Side-chain replacements in a nanobody against a RAMA domain-containing protein

The target, a RAMA domain-containing protein from Streptomycetaceae: MTVVIRVSLPNATVETKTVGDDIHIDIRVAEDGSDSATSTTPGGLAPMLERGDLVAGEELYWSRPRLGVKHLATVLPNGWLQFDGKAYRTPSGAAVAAAHTAADGWTAWRRSRDGVIIGSLRNQD

The starting binder, a 113-residue nanobody: DVQLVESGGGLVQPGGSLRLSCAASESIDDNMVLAWYRQGPGEQRELVAVIISGDNTQYADSVKGRFTISRDNAKNMVYLLMSNLRPEDTAVYYCNRNAHSPWGQGTQVTVSS

Here is the predicted structure of the unmutated complex.
Amino acid sequence: MTVVIRVSLPNATVETKTVGDDIHIDIRVAEDGSDSATSTTPGGLAPMLERGDLVAGEELYWSRPRLGVKHLATVLPNGWLQFDGKAYRTPSGAAVAAAHTAADGWTAWRRSRDGVIIGSLRNQD
Amino acid sequence: DVQLVESGGGLVQPGGSLRLSCAASESIDDNMVLAWYRQGPGEQRELVAVIISGDNTQYADSVKGRFTISRDNAKNMVYLLMSNLRPEDTAVYYCNRNAHSPWGQGTQVTVSS
């Protein structure tokens, strides 16, 4: 009889030893494969900040009139977006947090001072 | 939700130093974004410094190299150490977790000879 145990954990270490009639399996997961997007990593808005198309501290909004809500976010100096007291590296991360489902932040968020969709600022030459 | 109370402002001469404090009413942790803003006479409120998860601190260009934001999660405190103060730093300083939450009273900093 063959027993197959499959482990689908990145960077996991598996140790197996026999103790009497038992098989002991020790699984340890290393943190080195974890998201290394530290708070020092430039955010998705950083190019717009460098060009002056966005200003740190300025408000973005996402109106969802069918739901009766308007989400508000703040541009951070390194190009991250603050929403609901937390920082997100990309506008889509903040949009997903706001919607609780898949969302494209580059089409969702608008600059409050003039209503421009922030995705339109991304591809300037 | 979290109440933040600013203190430590005052009158200081140009070139002087001052440390502002922000006391939180609830536990703060490394996942919270905490920031200092200021508003000078007749000006819009501007972001001065922010601390986000981990050790990441960010500053407005006008204060880089002179101001330092820090936090002590065990004491529920956020600090702004201001050095080499200039008259242009005169403002009411606010601590806030979310720029869209109600603002507190702030603490006045006046830099004048």

The nanobody lay across target strands carrying G57, E59, L72, Q82, K86 and A87, and loops carrying S39, P77, N78 and G85. All three of its complementarity-determining regions (CDRs) took part, along with framework residue L47. Residues are numbered sequentially along each chain, without an antibody numbering scheme.

Every structure was predicted and every outcome came from scoring a predicted interface, so nothing here was measured. Each trial was made from, and compared with, the best design up to that point, called the baseline.

Trial 1. The replacements N56->H/R97->H/H100->I spanned CDR2 and CDR3. Binder N56 had hydrogen-bonded to the backbone of target S39, the backbone of R97 to target Q82, and H100 to target E59, while also resting against L72 and A73. The variant was a poorer predicted binder. It could not be placed reliably on the target, and no single replacement could be blamed.

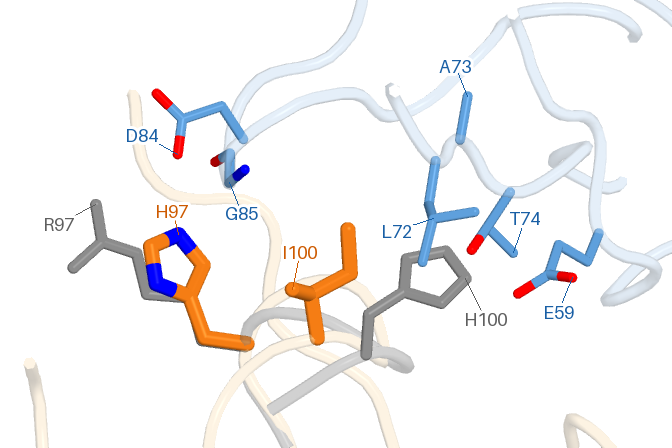
H100->I and R97->H overlaid on the baseline pose near target E59, L72 and G85, with old side chains gray, new ones orange and target residues blue. Here and below, any dashes link polar atoms that lie close in one sampled model; the description keeps to bonds found in a majority of the models.

Trial 2. H100->L changed only the CDR3 histidine that met target E59, L72 and A73. This was predicted to be damaging, and the binding pose became uncertain. Leucine could suit a nonpolar neighbor such as L72, but it probably made a poor companion for the carboxylate of E59.

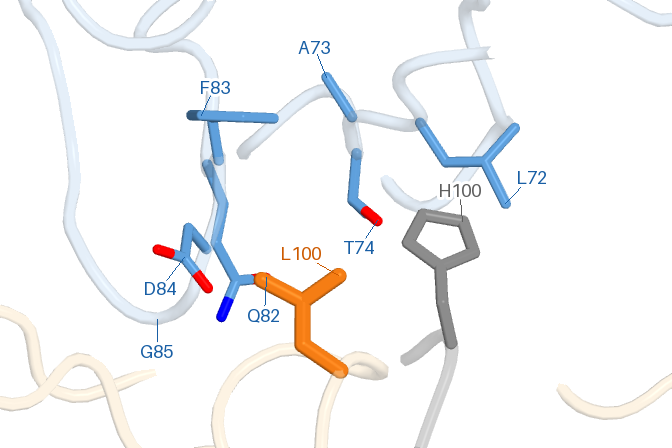
H100->L overlaid on the baseline pose beside target L72, A73 and T74.

Trial 3. In M32->F/V50->I/I52->T, CDR1 residue M32 had only grazed target G85, while CDR2 residues V50 and I52 had lain against target P77 and A87, respectively. By the score, the variant was inferior. No dependable pose emerged. Added bulk at 32 or 50, or a smaller and more polar residue at 52, might have been responsible.

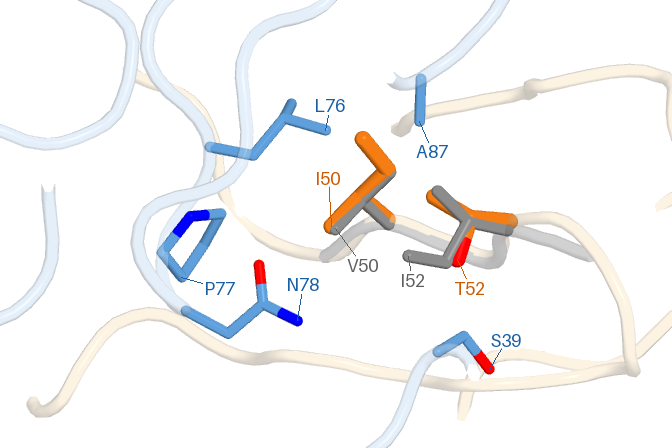
I52->T and V50->I overlaid on the baseline pose near target L76, P77 and A87.

Trial 4. V33->E/I52->T/H100->I altered each CDR. Binder V33 had nestled against target Q82, G85, K86 and A87, sharing a backbone hydrogen bond with G85. I52 had met A87, and H100 had met E59, L72 and A73. Predicted binding was poorer, with no clear placement. Glutamate may have been costly to bury at 33 despite the nearby K86, although the accompanying replacements left the cause open.

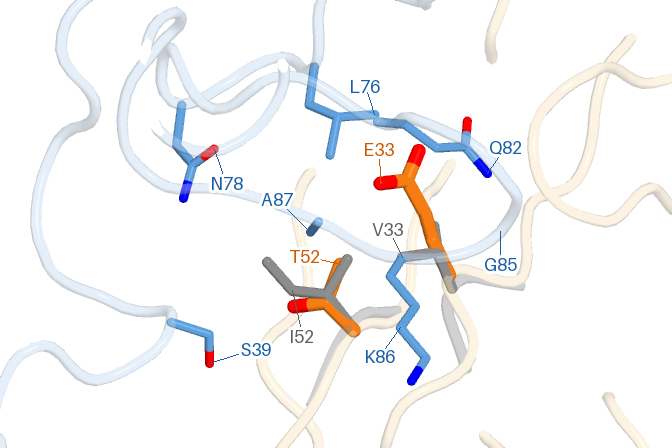
V33->E and I52->T overlaid on the baseline pose near target Q82, G85, K86 and A87.

Trial 5. I52->H/S53->Y put rings at adjacent CDR2 positions, where I52 had touched target A87 and S53 had made no lasting contact. The pair was predicted to be damaging. The model found no convincing pose, perhaps because one or both rings fitted badly beside the target strand.

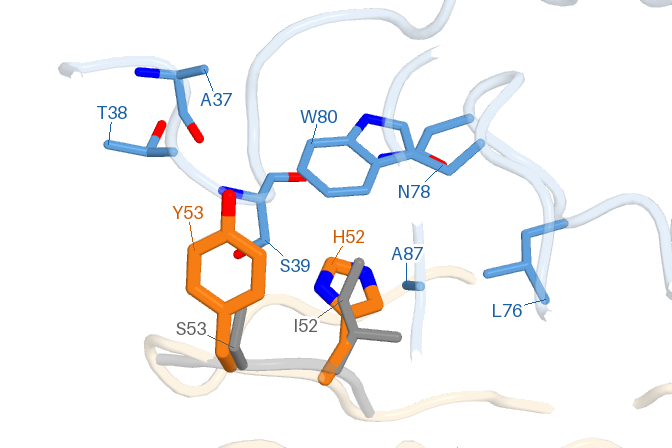
I52->H and S53->Y overlaid on the baseline pose near target S39, W80 and A87.

Trial 6. N31->D introduced a negative charge in CDR1, where asparagine had brushed target G85 and K86. The result was a poorer predicted binder, whose position on the target was uncertain. Aspartate near a lysine might have been expected to help, and the slight original contacts did not explain the loss.

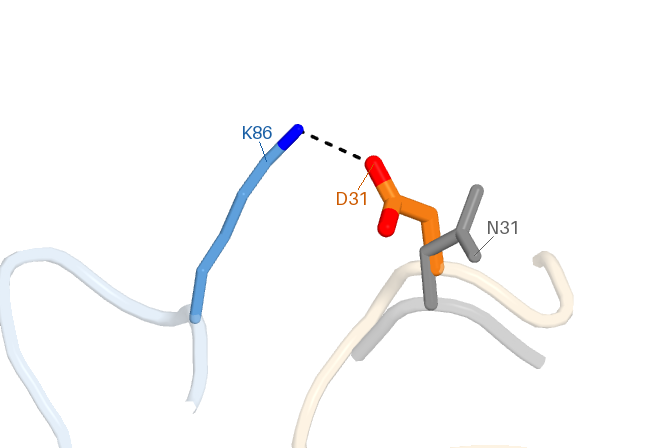
N31->D shown with target K86.

Trial 7. H100->K placed a positive charge at the CDR3 position that had contacted target E59, L72 and A73. This variant was inferior by the score and lacked a reliable pose. A salt bridge to E59 was conceivable, but the long, flexible lysine may have been unable to position its charge in this space.

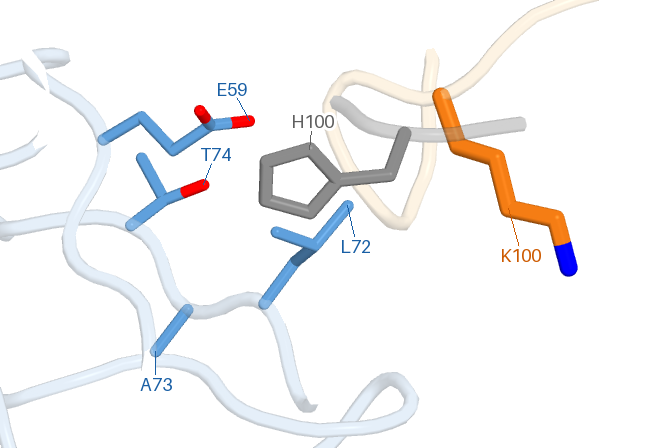
H100->K overlaid on the baseline pose beside target E59, L72 and T74.

Trial 8. Q58->L replaced a CDR2 glutamine that had rested on target P77 and N78 and hydrogen-bonded to the N78 backbone. The replacement was predicted to be tolerated, scoring about level with the baseline, and was not carried forward. Leucine kept the packing on both residues without the hydrogen bond. Covering this loop therefore seemed to matter more than bonding to it.

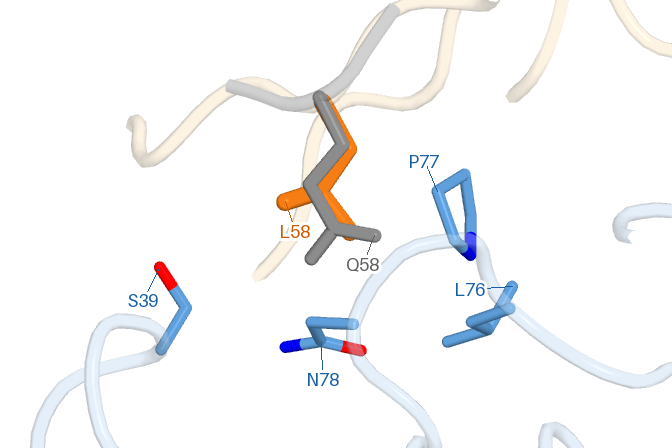
Q58->L beside target L76, P77 and N78.

Trial 9. V50->I/I52->W/R97->V enlarged the CDR2 residues on target P77 and A87 and shortened the CDR3 residue whose backbone had bonded to target Q82. The combination was predicted to be damaging, and no trustworthy complex was obtained. Crowding by tryptophan was one possibility, but its effect could not be separated from the others.

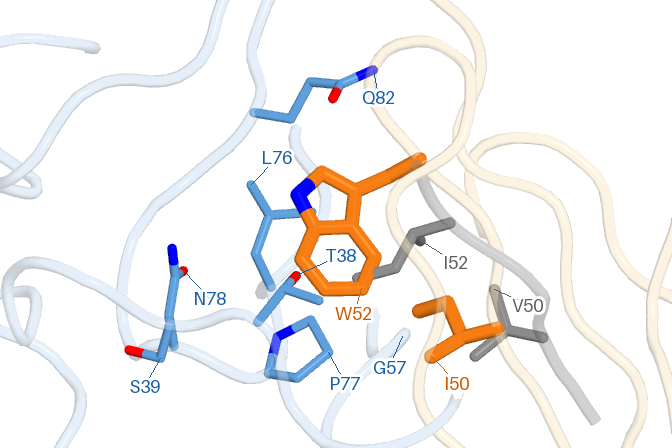
I52->W and V50->I near target S39, L76 and P77.

Trial 10. N31->R/V50->P/I52->M changed the binder's light contact with target G85 and K86, together with its packing on P77 and A87. The variant proved inferior by the score, with an unresolved pose. Arginine could have repelled K86, proline could have disturbed the binder's backbone, or methionine could have packed less neatly.

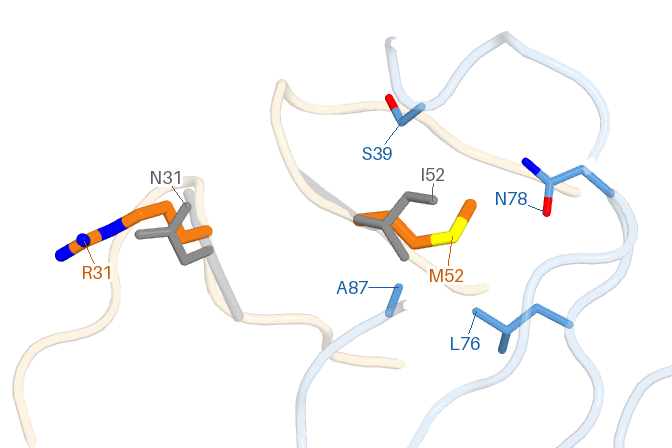
I52->M and N31->R overlaid on the baseline pose near target S39, L76 and A87.

Trial 11. I52->L exchanged the CDR2 residue on target A87 for its isomer. A poorer predicted binder resulted, and it had no well-defined placement. Because size and hydrophobicity were nearly unchanged, shape was the likely cause: isoleucine branches next to the backbone, and leucine one carbon farther out.

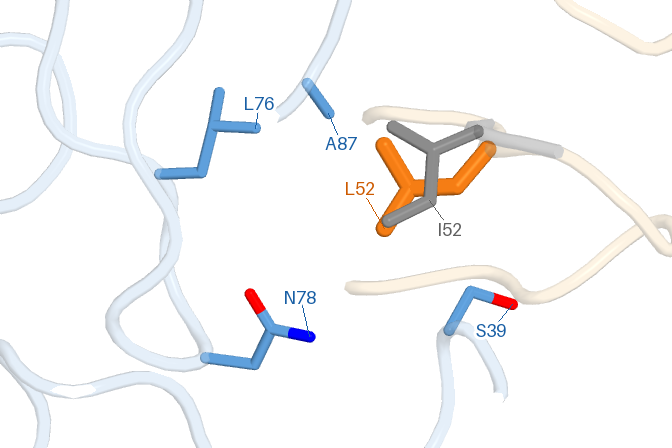
I52->L overlaid on the baseline pose near target S39, L76 and A87.

Trial 12. V33->H replaced the CDR1 valine that had fitted against target Q82, G85, K86 and A87. The change was predicted to be damaging and left the pose in doubt. A flat, polar ring was probably a poor substitute for a branched aliphatic side chain so close to the target backbone.

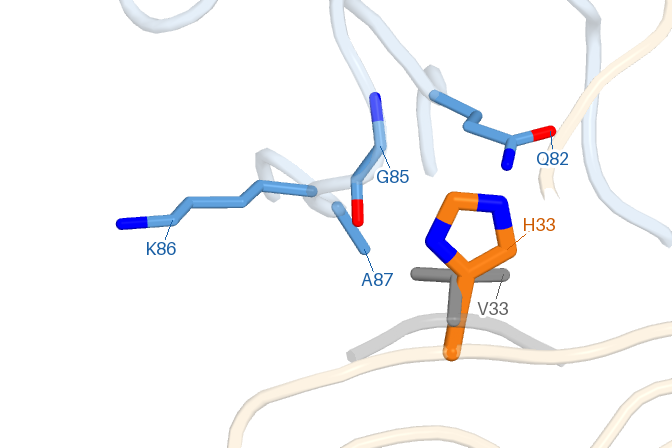
V33->H overlaid on the baseline pose beside target Q82, G85, K86 and A87.

Trial 13. N56->G removed the CDR2 side chain that had leaned on target S39 and hydrogen-bonded to its backbone. The replacement was predicted to be advantageous, and this variant became the baseline. Glycine only skimmed target A37 and S39, so its own contacts did not account for the gain. It may have relieved crowding or allowed CDR2 a more comfortable backbone conformation.

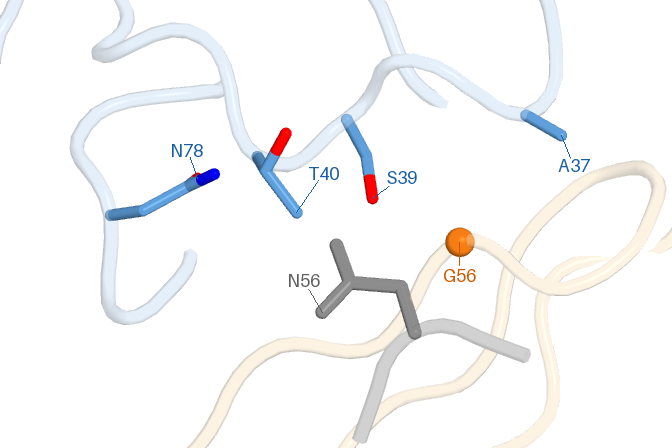
N56->G near target A37, S39 and T40.

Trial 14. N31->D/N98->G altered two marginal contacts, those of binder N31 with target G85 and K86 and of CDR3 residue N98 with target Q82. The variant was a far poorer predicted binder and could not be docked convincingly. N31->D had already been unfavorable alone, and glycine may also have loosened CDR3, but the changed baseline prevented a clean comparison.

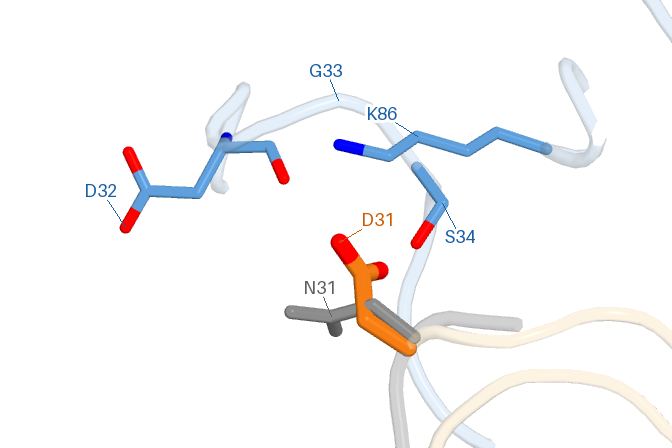
N31->D overlaid on the baseline pose near target D32, S34 and K86.

Trial 15. T57->H enlarged a CDR2 residue that had lightly touched target S39. By the score, it was inferior to the baseline. Histidine made the same faint contact, which offered no explanation. Threonine's branched shape may have supported the local backbone better.

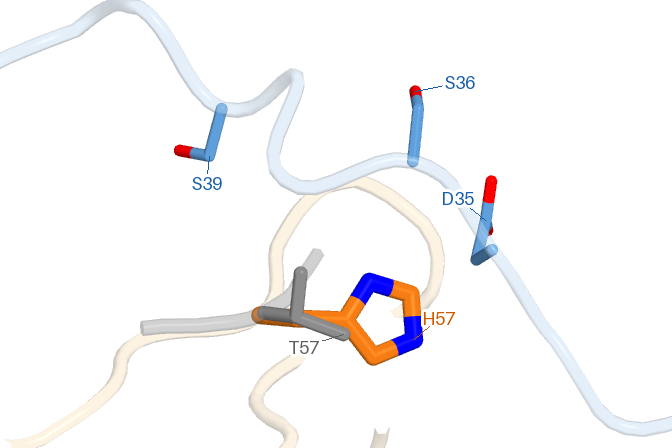
T57->H near target D35, S36 and S39.

Trial 16. N31->D/V50->I/A99->I again involved the asparagine near target G85 and K86. In this baseline, binder V50 lay against target L76, and CDR3 residue A99 just reached target T74. The set was predicted to be severely damaging, with no credible pose. The isoleucines may have crowded the interface, though neither was tested separately from the unfavorable aspartate.

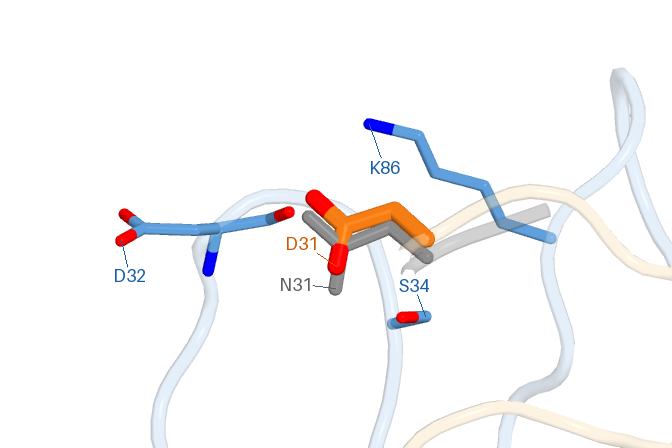
N31->D overlaid on the baseline pose near target D32, S34 and K86.

Trial 17. S53->Q/Q58->N/H100->S lengthened one binder side chain and shortened two. S53 had lacked a stable contact, Q58 had covered target P77 and N78 and bonded to the N78 backbone, and H100 had bonded to E59 while touching L72. The variant was markedly inferior by the score. Its pose was indeterminate, and this trial alone could not identify the cause.

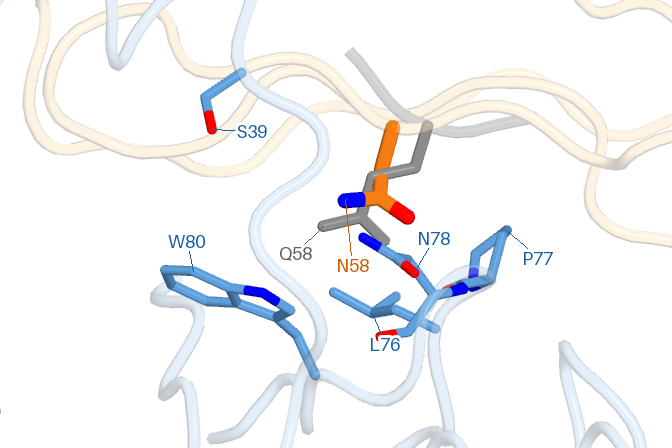
Q58->N near target P77, N78 and W80.

Trial 18. S53->Q/H100->S again replaced the uninvolved CDR2 serine and the histidine beside target E59 and L72, this time retaining binder Q58. The variant was a far better predicted binder and became the baseline. Q53 packed against target A87 and hydrogen-bonded to its backbone, while S100 kept the bond to E59 and the contact with L72. Elsewhere, binder L47 reached target A56, and A99 gained packing on E59 and a backbone hydrogen bond to T74, although V33 lost touch with A87. Glutamine's reach and a closer approach by CDR3 could both have contributed.

This variant differed from that of trial 17 only at position 58, which isolated Q58->N as strongly damaging in this predicted context. Asparagine, being shorter than glutamine and more polar than leucine, may have covered the P77 loop less well than either.

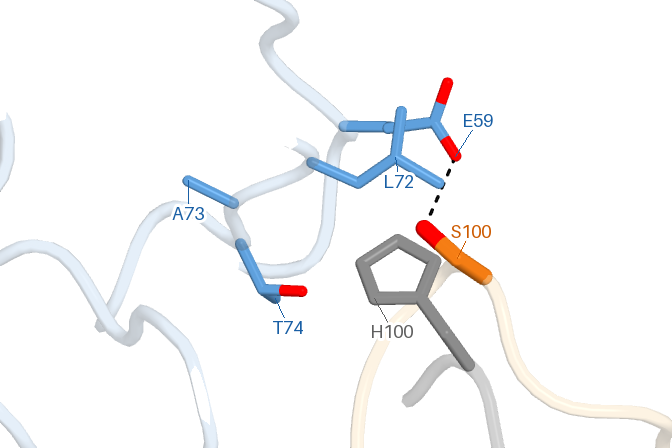
H100->S beside target E59, L72, A73 and T74.

Trial 19. D29->S/V33->I/S100->H changed CDR1 and restored the CDR3 histidine. Binder D29 had made no persistent contact. V33 had packed on target Q82, G85 and K86, with a backbone hydrogen bond to G85, and S100 had bonded to E59 and touched L72. Together the replacements were predicted to be advantageous, and all were kept. I33 retained the packing and regained A87, though the G85 bond was no longer seen. H100 touched L72 without bonding to E59, and S29 remained out of contact. Isoleucine's extra carbon plausibly filled the site better, but its contribution was not isolated.

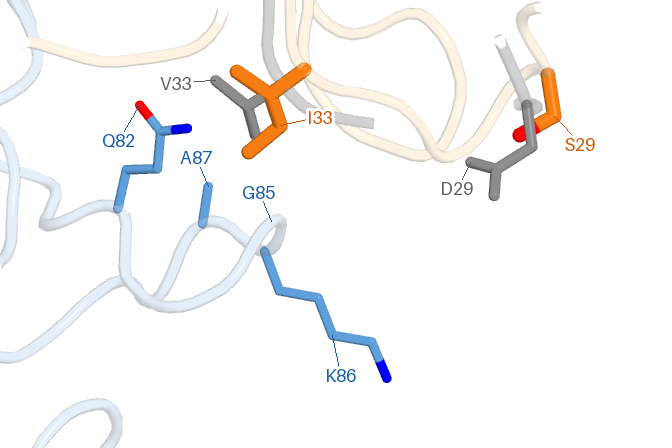
V33->I and D29->S with target Q82, G85, K86 and A87.

The design from trial 19 was the best overall. It carried D29->S/V33->I/S53->Q/N56->G, had a confidently modelled interface, and was a far better predicted binder than the start.

Its sequence: DVQLVESGGGLVQPGGSLRLSCAASESISDNMILAWYRQGPGEQRELVAVIIQGDGTQYADSVKGRFTISRDNAKNMVYLLMSNLRPEDTAVYYCNRNAHSPWGQGTQVTVSS

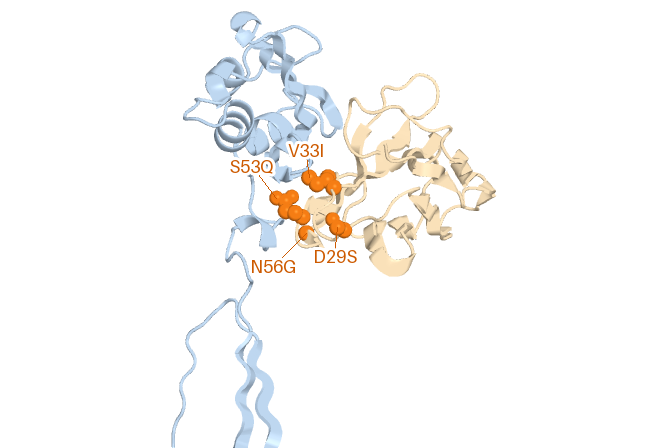
The whole final complex, with the target pale blue, the binder pale orange and side chains that differ from the start shown as orange spheres.

For this target, the predictions favored branched aliphatic packing at the center of the interface. Binder position 33 suited valine or isoleucine against target Q82 and G85 through A87. Position 52 favored isoleucine, which finally touched S39, W80 and A87. V50 covered L76 and P77, although its replacements were never tested alone. Framework residues Y37 and L47 added contact with target G57, and L47 also met A56 and P77.

Around this center, the favored design bonded to the target backbone, with Q53 reaching A87 and Q58 reaching S39 and N78. Position 58 appeared to need enough length or nonpolar surface to cover P77 and N78, as glutamine and leucine provided. Glycine was preferred at 56, and threonine at 57, where the binder backbone bonded to S39. In CDR3, the backbones of R97 and A99 bonded to target Q82 and T74. Position 100 accommodated histidine or serine beside L72, with no strict need for a hydrogen bond to E59.

The predictions argued against aspartate at binder position 31, histidine at 33 or 57, leucine at 52, asparagine at 58, and leucine or lysine at 100. They gave no support to adding a charge simply because an opposite one lay nearby on the target.